Changing a nanobody's interface with a polymerase beta domain protein

The target is the polymerase beta domain protein region protein from the Patescibacteria group.

Target sequence, possibly a single domain of the protein: MVNDRQQILNLITSNKQAFSKFGASKIGLFGSFVRGEQTAESDVDLLVEFKPGLKNYRNLLGTAELAEGLVGRKVEIVTTESISPFIAPYIEKEVEYVQIA

Starting nanobody, numbered sequentially along the chain: QVQLQESGGGLVQAGGSLRLSCAASGRTSGIFAVGWFRKAPGKEREFVAAIFLRSGSPYYADSVKGRFAFSRDNAKNTVYLQMNSLKPEDTAVYYCVAFGLVVLYDGSIEEPEYWGQGTQVTVSS

A model of the two together, with the target as the first chain:
């Protein structure tokens, strides 16, 4: 079970090929972990961008399950398209991306 | 469909407090975040705050940070926004917005936004 931001980022980076097989092009960490506000009970917030044509439930679920297995915590995963243009600047101030493909 | 009902608006003196409520009904299982937006006469719609429901991670516009705070009651599908130290500049119609990530039967994903009807907040000097 991960306890901080850097452990999550390292696990994603070390597993880029597996994430790429689900069609992810980049994965962003945001929320409590990136802000250092996480607790022992915190879920992990991830933002995923998929390659064109690869945004679907199978790939979203596969990405989420892989991430949960790696980090040992529940993961909230949302797509880049789901983030309102009005909210995006506030997330972008803190988000830490890993380029996958 | 998801329906959102705002409540808690009203008239308050500068420096006062209000608590807005947003209650969701309908097919709410795909909602991952709830936010508040506001519209003042002659101004464009402005982001106020949002919360990611599963992680509890909140985001606040700079103009309200430190004065406004989220809470929620998962059993009631209700999100609250506590608004403290209100200023005349906070006067607006406040809209609750729910953000969804919905899986269709063919496996594709939609990302709908659901908007409430708005509640008036008026802060007098």
């Amino acid at each position: 079970m991960v306890n901080d931001r850097q452990q999550i980022l390292n696990l994603i980076t070390s597993n880029k090929q597996a994430f790429s097989k689900f069609g992810a092009s980049k994965i962003g960490l945001f929320g409590s972990f990136v802000r250092g506000e996480q607790t022992a009970e915190s879920d992990v917030d991830l933002l995923v961008e998929f390659k064109p044509g690869l945004k679907n439930y199978r790939n979203l679920l596969g990405t989420a399950e892989l991430a949960e297995g790696l980090v040992g915590r529940k993961v909230e995963i949302v797509t880049t398209e789901s983030i309102s243009p009005f909210i995006a600047p506030y997330i972008e101030k803190e988000v830490e991306y890993v380029q996958i493909a | 469909q998801v329906q959102l009902q705002e409540s808690g608006g009203g008239l308050v003196q500068a420096g006062g407090s209000l608590r807005l409520s947003c209650a969701a009904s309908g097919r709410t299982s795909g909602i991952f975040a709830v936010g508040w937006f506001r519209k003042a006469p002659g101004k464009e719609r402005e982001f106020v705050a949002a919360i990611f429901l599963r992680s509890g991670s909140p985001y606040y516009a700079d103009s309200v940070k430190g004065r406004f705070a989220f809470s929620r009651d998962n059993a009631k599908n209700t999100v609250y926004l506590q608004m403290n130290s209100l200023k005349p500049e906070d006067t607006a119609v406040y809209y609750c917005v729910a953000f969804g990530l919905v899986v269709l039967y063919d496996g594709s994903i939609e990302e709908p936004e659901y908007w409430g009807q708005g509640t008036q907040v008026t802060v007098s000097s």

All structures here are computed, as is the direction of each shift in binding, and none has been checked by measurement.

The first mutant changes the binder's phenylalanine 52 to tyrosine, arginine 54 to asparagine and serine 55 to threonine, all in the CDR2 loop. Phe52 rests against the target's Phe30, Ile83 and Ile91, Arg54 forms a salt bridge with its Asp43, and Ser55 hydrogen-bonds to its Asp45. The mutant is predicted to bind far worse. No reliable complex emerges, so blame cannot be assigned, though losing a positive charge beside acidic residues may contribute.

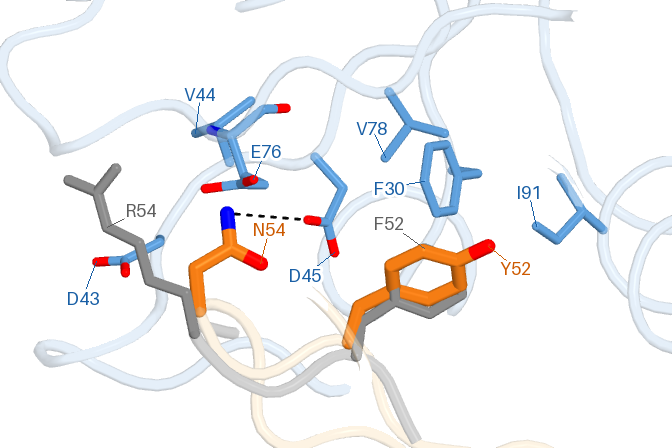
Phenylalanine 52 to tyrosine and arginine 54 to asparagine, with old side chains gray, new ones orange, and target residues including Phe30 and Asp43 blue. These views use one predicted model apiece and draw its polar contacts as dashes; the text follows the consensus of the predictions, so the two can differ.

Again from the starting design, arginine 54 goes to phenylalanine and phenylalanine 99, in CDR3, to glycine. Arg54 also touches the target's Val75 and Glu76, while Phe99 lies against its Ser84 and Ile87. This pair is far inferior by the score and cannot be placed with confidence. Glycine has no side chain, so it may leave that greasy isoleucine partly uncovered.

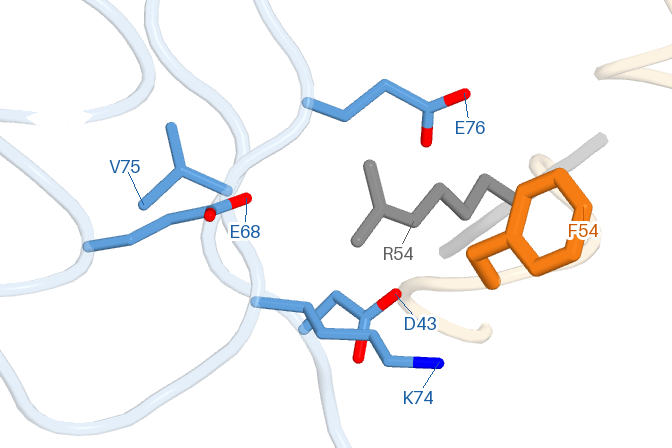
Arginine 54 to phenylalanine, near target Asp43, Lys74 and Glu76.

Next come tyrosine 59 to phenylalanine in CDR2 and glutamate 113 to aspartate in CDR3. Tyr59 sits against the target's Phe30, Tyr90 and Ile91 and hydrogen-bonds to its Glu94 and Gly31 backbone; Glu113 only grazes target Ser84. The changes are predicted to be deleterious. Phe59 keeps the packing without the hydrogen bonds, and Asp113 has no lasting contact. Either loss could matter.

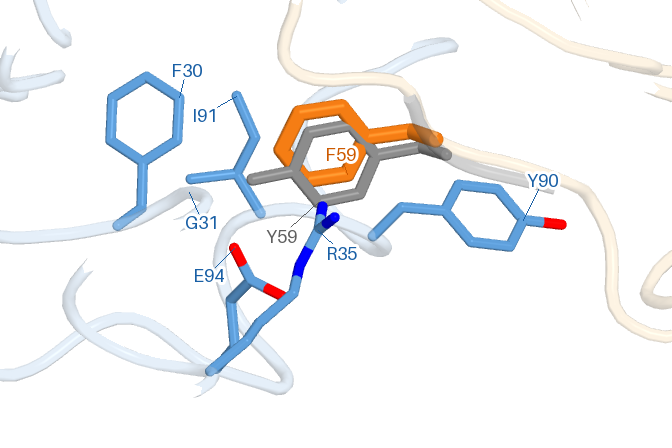
Tyrosine 59 to phenylalanine, with target Gly31, Tyr90 and Glu94.

Another mutant combines arginine 54 to lysine, proline 58 to serine and phenylalanine 99 to glycine. Arg54 pairs with target Asp43, the Pro58 backbone hydrogen-bonds to target Arg35, and Phe99 covers target Ile87. Predicted binding is far worse, with no dependable structure. Keeping a positive charge at position 54 is evidently not enough in this combination.

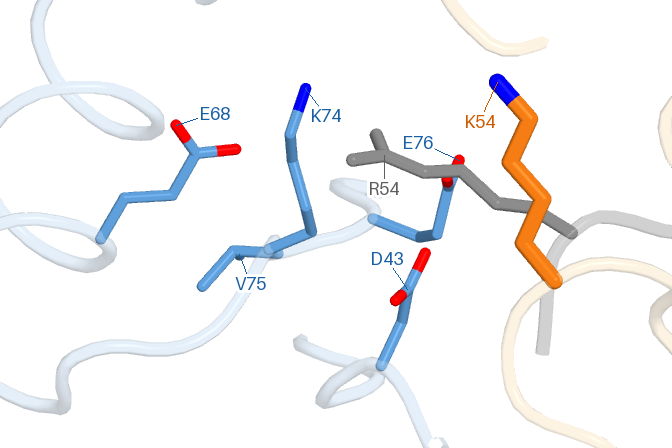
Arginine 54 to lysine, beside target Asp43, Glu68 and Glu76.

Proline 58 to serine is then joined by two CDR3 changes, leucine 101 to tyrosine and glutamate 111 to aspartate. Leu101 touches the target's Leu60 and Val78. Glu111 forms a salt bridge with its Lys55 and a hydrogen bond with its Thr79, close to its Glu81. The mutant is superior by the score and becomes the current lead.

Ser58 keeps the backbone bond to target Arg35, and Tyr101 has no stable contact in this model. Asp111 retains the salt bridge, hydrogen-bonds to target Ser82 and no longer crowds Glu81. The shorter acid plausibly eases charge repulsion, although its effect is not isolated.

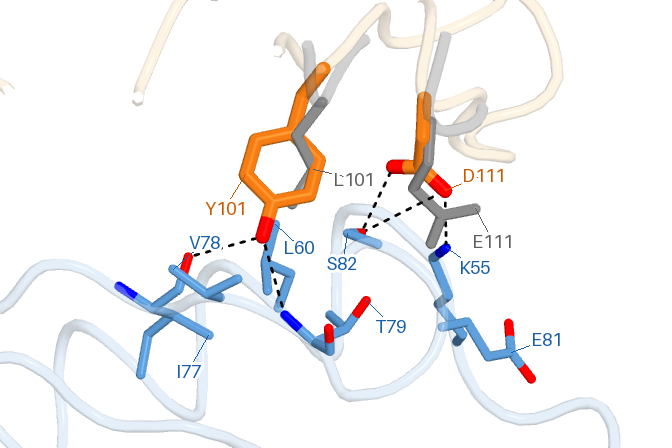
Glutamate 111 to aspartate and leucine 101 to tyrosine, with target Lys55, Leu60, Glu81 and Ser82.

On that lead, serine 57 changes to threonine and isoleucine 109 to leucine. Ser57, in CDR2, touches the target's Gly31 and hydrogen-bonds to its Asp45 and Ser32 backbone. Ile109, in CDR3, nestles among its Lys55, Asn56, Tyr57 and Leu60. The pair is predicted to be beneficial, and both changes are carried forward.

Leu109 keeps the same neighbors, and Thr57 keeps the Asp45 bond but drops the one to Ser32. The backbones of binder Arg54 and Ser55 gain hydrogen bonds to target Glu76, while Tyr59 loses its bond to target Gly31. CDR2 may be settling into a better position.

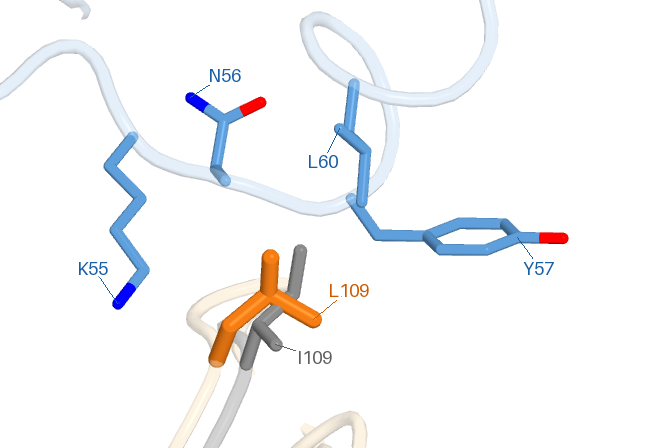
Isoleucine 109 to leucine, among target Lys55, Asn56, Tyr57 and Leu60.

The following mutant takes phenylalanine 52 to lysine, serine 55 to arginine and threonine 57 to leucine. Phe52 occupies the target's hydrophobic patch around Phe30, while Ser55 and Thr57 both hydrogen-bond to its Asp45. The result is far inferior by the score, and its placement is uncertain. Putting a charge in a greasy patch and removing the hydroxyls beside an aspartate could both be costly.

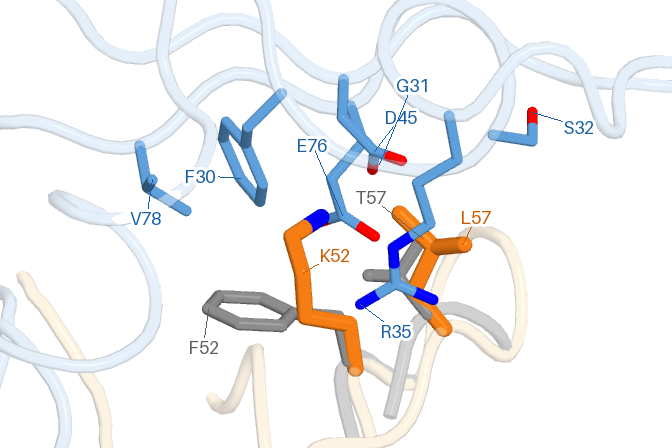
Phenylalanine 52 to lysine and threonine 57 to leucine, overlaid on the earlier design's pose near target Phe30, Asp45 and Val78.

Arginine 54 to lysine returns, now with tyrosine 105 to proline in CDR3. In the current lead, Arg54 forms salt bridges with the target's Asp43 and Glu68 and hydrogen-bonds to its Val75 backbone; Tyr105 has no regular partner. These changes are predicted to be strongly deleterious. Lys54 merely leans on target Glu76, suggesting that lysine cannot replace arginine's broad fan of hydrogen-bond donors. Pro105 has no regular partner either, but could distort its loop.

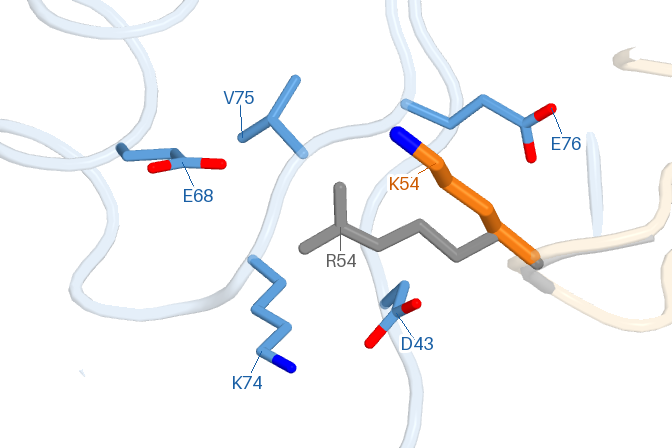
Arginine 54 to lysine, with target Asp43, Glu68, Val75 and Glu76.

Tyrosine 59 to leucine is paired with phenylalanine 99 to glycine. Tyr59 contacts the target's Tyr90, Ile91 and Glu94, and Phe99 its Ser84 and Ile87. The mutant is predicted to bind far worse and yields no trustworthy complex. Every mutant with Gly99 has fared this way, which hints that the ring matters, though it is never removed alone.

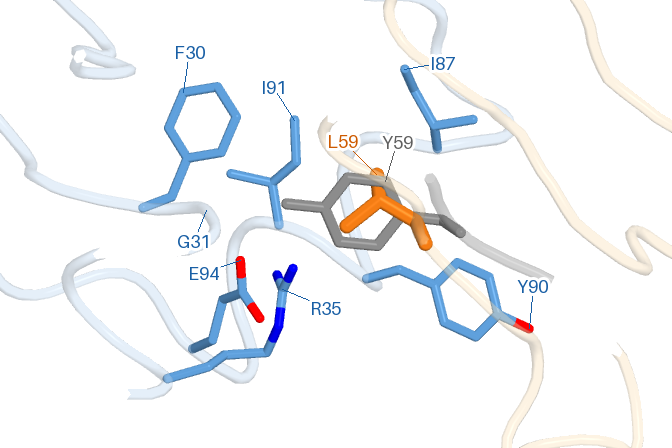
Tyrosine 59 to leucine, near target Tyr90, Ile91 and Glu94.

The next changes are phenylalanine 52 to histidine and leucine 109 to phenylalanine. Phe52 meets the target's Phe30, Val78, Ile83 and Ile91, and Leu109 sits by its Tyr57 and Leu60. By the score, the mutant is far inferior. With no clear structure, one can only infer that histidine is too polar for its patch or phenylalanine too bulky for its niche.

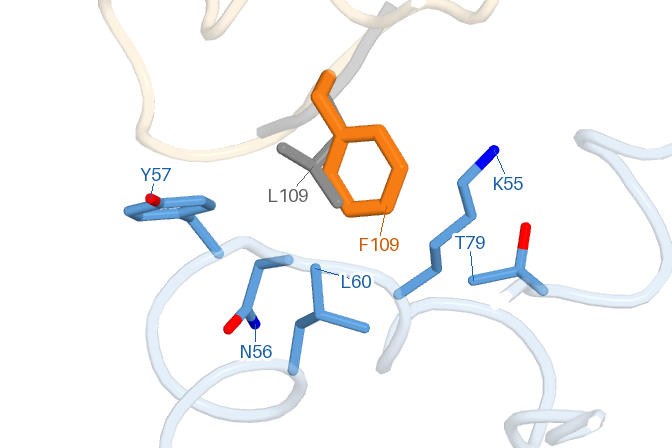
Leucine 109 to phenylalanine, beside target Lys55, Tyr57 and Leu60.

Arginine 54 to aspartate, threonine 57 to arginine and aspartate 111 to threonine arrive together. The old residues engage the target's Asp43, Asp45 and Lys55, respectively. Predicted binding is much worse, and no arrangement is convincing. An aspartate at 54 would probably be repelled by its acidic surroundings, and a neutral threonine at 111 cannot form a salt bridge.

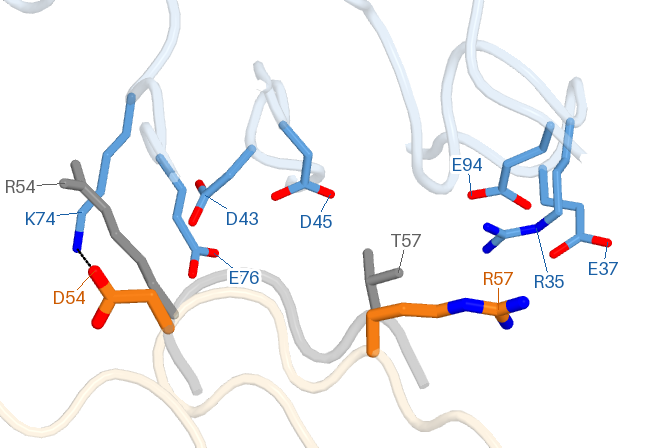
Arginine 54 to aspartate and threonine 57 to arginine, with target Arg35, Asp43, Asp45 and Glu76.

In CDR1, phenylalanine 32 changes to tryptophan, alongside serine 108 to tyrosine and glutamate 113 to tyrosine in CDR3. Phe32 lies on the target's Val78 and Ser82, while the other two just brush its Asn56 and Ser84. The set is predicted to be deleterious. Trp32 additionally reaches target Ile83 and Tyr113 settles against target Ser84, while Arg54 stops leaning on target Lys74. These contacts do not explain the decline.

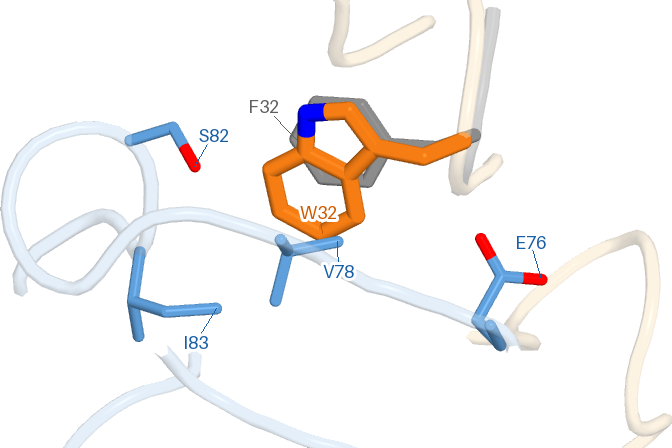
Phenylalanine 32 to tryptophan, near target Val78, Ser82 and Ile83.

Another mutant changes serine 58 to phenylalanine, leucine 109 to isoleucine and aspartate 111 to isoleucine. Ser58 bonds through its backbone to target Arg35, Leu109 adjoins target Leu60, and Asp111 holds target Lys55 and Ser82. It is predicted to bind far worse. Positions 58 and 109 keep their contacts, but Ile111 only rests against target Glu81 and Ser82, making its lost salt bridge and hydrogen bond the likeliest cause.

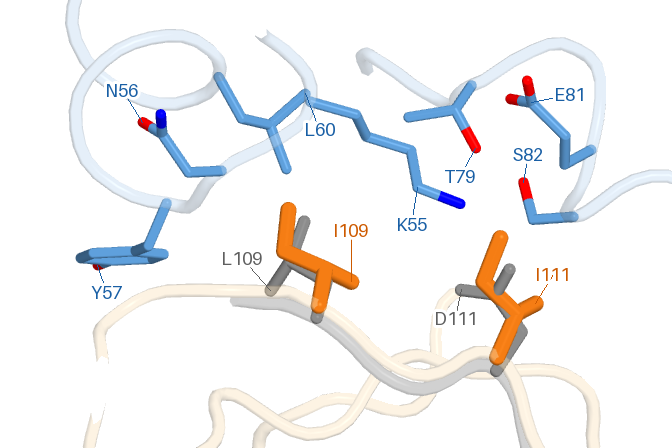
Leucine 109 to isoleucine and aspartate 111 to isoleucine, with target Lys55, Leu60, Glu81 and Ser82.

Next are alanine 33 to leucine in CDR1, and leucine 53 to threonine and tyrosine 59 to isoleucine in CDR2. Ala33 has no consistent contact, Leu53 skims target Glu76, and Tyr59 lies on the target's Tyr90 and Ile91 while hydrogen-bonding to its Glu94. This mutant is predicted to bind better and becomes the current lead.

Ile59 keeps Tyr90 and Ile91 but gives up Glu94, so that bond is dispensable here. Thr53 still skims Glu76. Target Ile87 trades its packing with binder Ala50 for Phe37 and a light touch from Leu33, and binder Asp62 regains a salt bridge with target Lys93. The benefit may come from a small reseating of this face, with no single change clearly responsible.

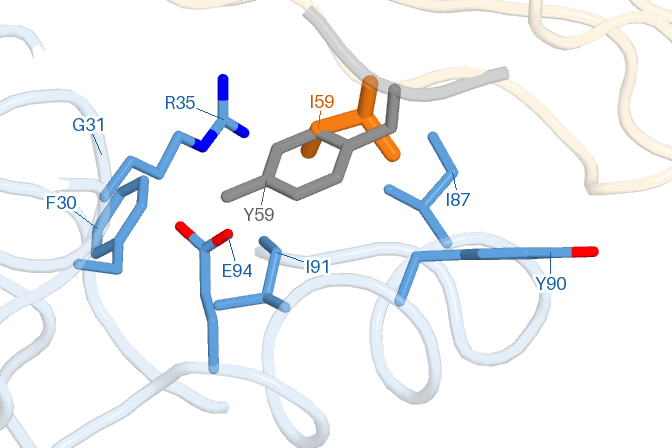
Tyrosine 59 to isoleucine, beside target Ile87, Tyr90, Ile91 and Glu94.

From there, threonine 53 goes to lysine, threonine 57 to glutamine and isoleucine 59 to tryptophan. Thr53 grazes the target's Glu76, Thr57 bonds to its Asp45, and Ile59 meets its Tyr90 and Ile91. The outcome is far inferior by the score. Lys53 finds no steady partner, Gln57 trades Asp45 for bonds to target Ser32 and Arg35, and Trp59 adds target Phe30. Binder Phe37, Phe52 and Ser58 all lose contacts, so the larger side chains may displace their neighbors.

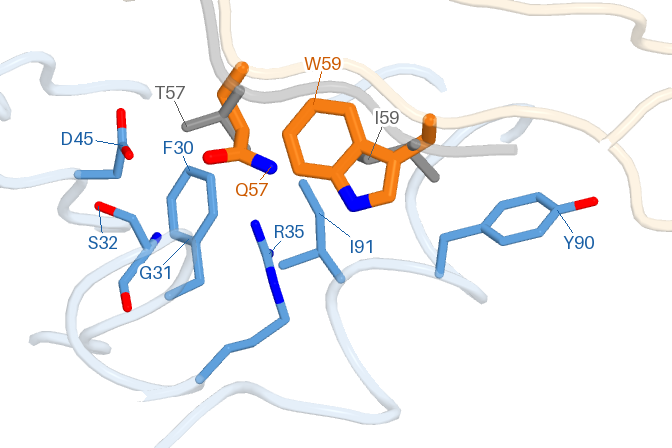
Isoleucine 59 to tryptophan and threonine 57 to glutamine, with target Phe30, Arg35, Asp45 and Tyr90.

Phenylalanine 32 to leucine comes with alanine 50 to serine and threonine 53 to serine. Phe32 covers the target's Val78 and Ser82, while Ala50 and Thr53 lightly touch its Ile87 and Glu76. The combination is predicted to be strongly deleterious. Both serines stay marginal, but Leu32 loses Ser82. Binder Tyr101 also loses hydrogen bonds it makes in the current lead, to target Ser82 and the Thr79 backbone. The Phe32 ring may help organize this corner.

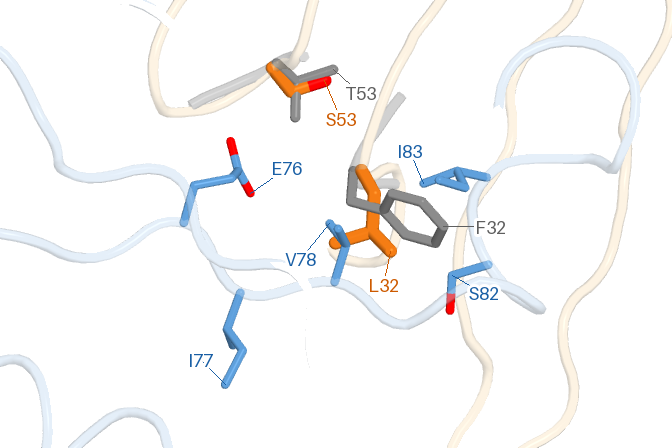
Phenylalanine 32 to leucine and threonine 53 to serine, near target Glu76, Val78 and Ser82.

Threonine 57 to serine, serine 58 to proline and aspartate 111 to glutamate restore three starting residues. The lead's residues engage target Asp45, Arg35 and Lys55, respectively. Predicted binding is worse. Ser57 keeps its bond, Pro58 loses Arg35, and Glu111 keeps the salt bridge but again approaches target Glu81. This fits the idea that the shorter acid avoids repulsion.

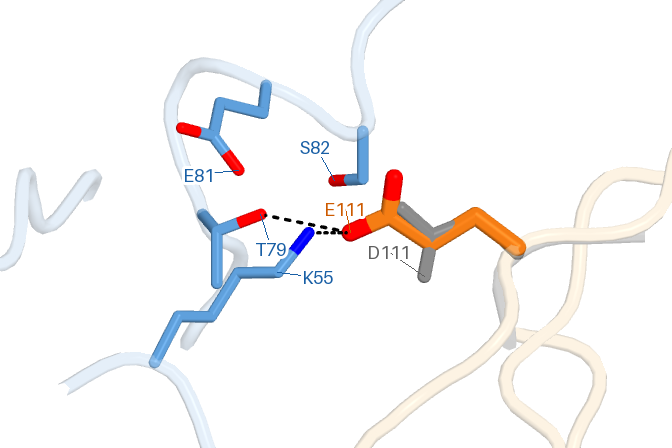
Aspartate 111 to glutamate, among target Lys55, Thr79, Glu81 and Ser82.

A further mutant changes serine 55 to lysine, serine 58 to tyrosine and, in CDR3, valine 103 to leucine. Ser55 hydrogen-bonds to the target's Asp45 and Glu76, Ser58 to its Arg35, and Val103 leans on its Tyr57. It is far inferior by the score, with no reliable complex. Although lysine complements the nearby acids, it may be too long for the space serine occupies.

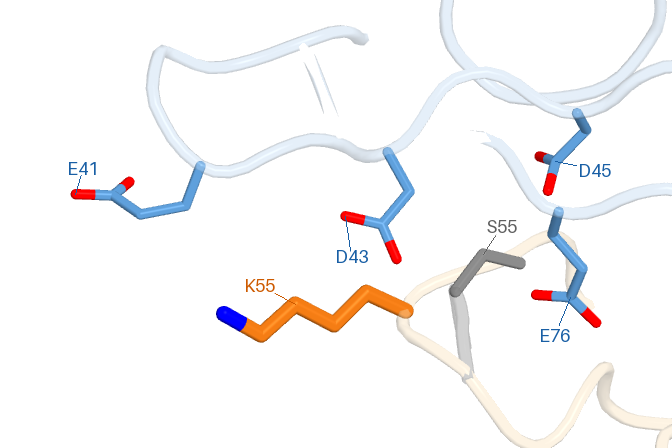
Serine 55 to lysine, with target Glu41, Asp43, Asp45 and Glu76.

Phenylalanine 32 to tyrosine is combined with serine 55 to methionine and leucine 109 to tryptophan. Phe32 contacts the target's Val78, Ser55 its Asp45, and Leu109 the niche around its Leu60. The mutant is predicted to bind far worse and cannot be positioned with confidence. All three side chains grow, so crowding is plausible, as is loss of the serine's hydrogen bond.

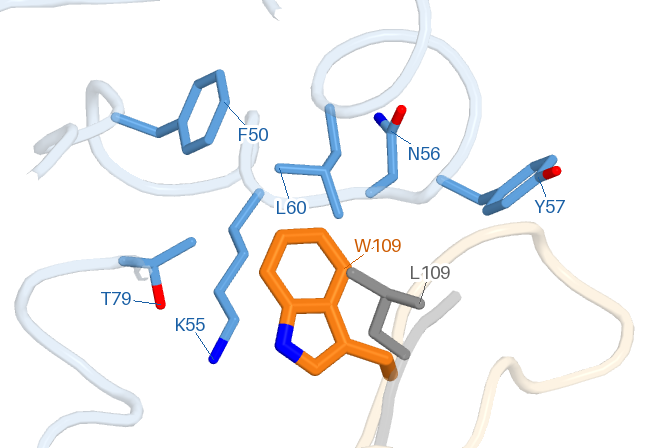
Leucine 109 to tryptophan, near target Phe50, Lys55, Tyr57 and Leu60.

The best design overall is the current lead, which is predicted to bind far better than the start. It carries alanine 33 to leucine, leucine 53 to threonine, serine 57 to threonine, proline 58 to serine, tyrosine 59 to isoleucine, leucine 101 to tyrosine, isoleucine 109 to leucine and glutamate 111 to aspartate. Its interface is modelled with confidence.

Final sequence: QVQLQESGGGLVQAGGSLRLSCAASGRTSGIFLVGWFRKAPGKEREFVAAIFTRSGTSIYADSVKGRFAFSRDNAKNTVYLQMNSLKPEDTAVYYCVAFGYVVLYDGSLEDPEYWGQGTQVTVSS

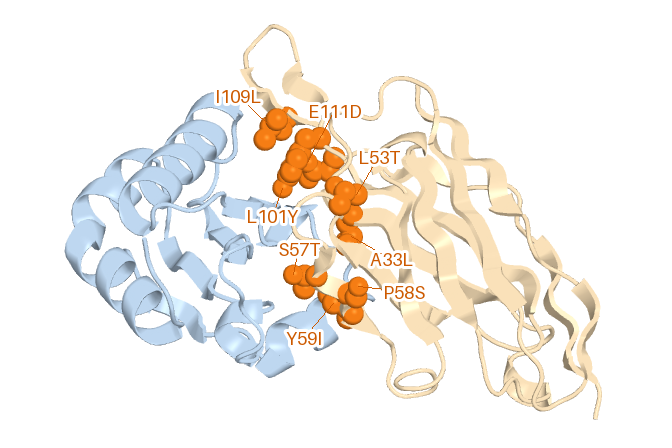
The whole final complex, with the target pale blue, the binder pale orange and side chains that differ from the start as orange spheres.

The predictions favor a binder that covers this target's hydrophobic surface with well-fitted nonpolar side chains. Binder Phe32 and Phe52 share the patch around target Val78, while Phe37, Phe47, Ile59 and Phe99 cover the target's stretch from Ser84 to Ile91. In CDR3, Val103 and Leu109 flank target Tyr57, Gly107 bonds to its backbone, and Tyr101 offers both a ring for packing and hydrogen bonds to target Thr79 and Ser82.

At the polar sites, they favor small hydroxyl side chains at binder positions 55 and 57 for target Asp45, and aspartates at 62 and 111 for target Lys93 and Lys55. Arginine is preferred at 54, although in the final model it contacts target Glu76 without its earlier salt bridges. Because the changes come in groups, the cautions are inferences: avoid polar residues at 52, long side chains at 55 and 57, glycine at 99, aromatic rings at 109, and a longer or uncharged residue at 111.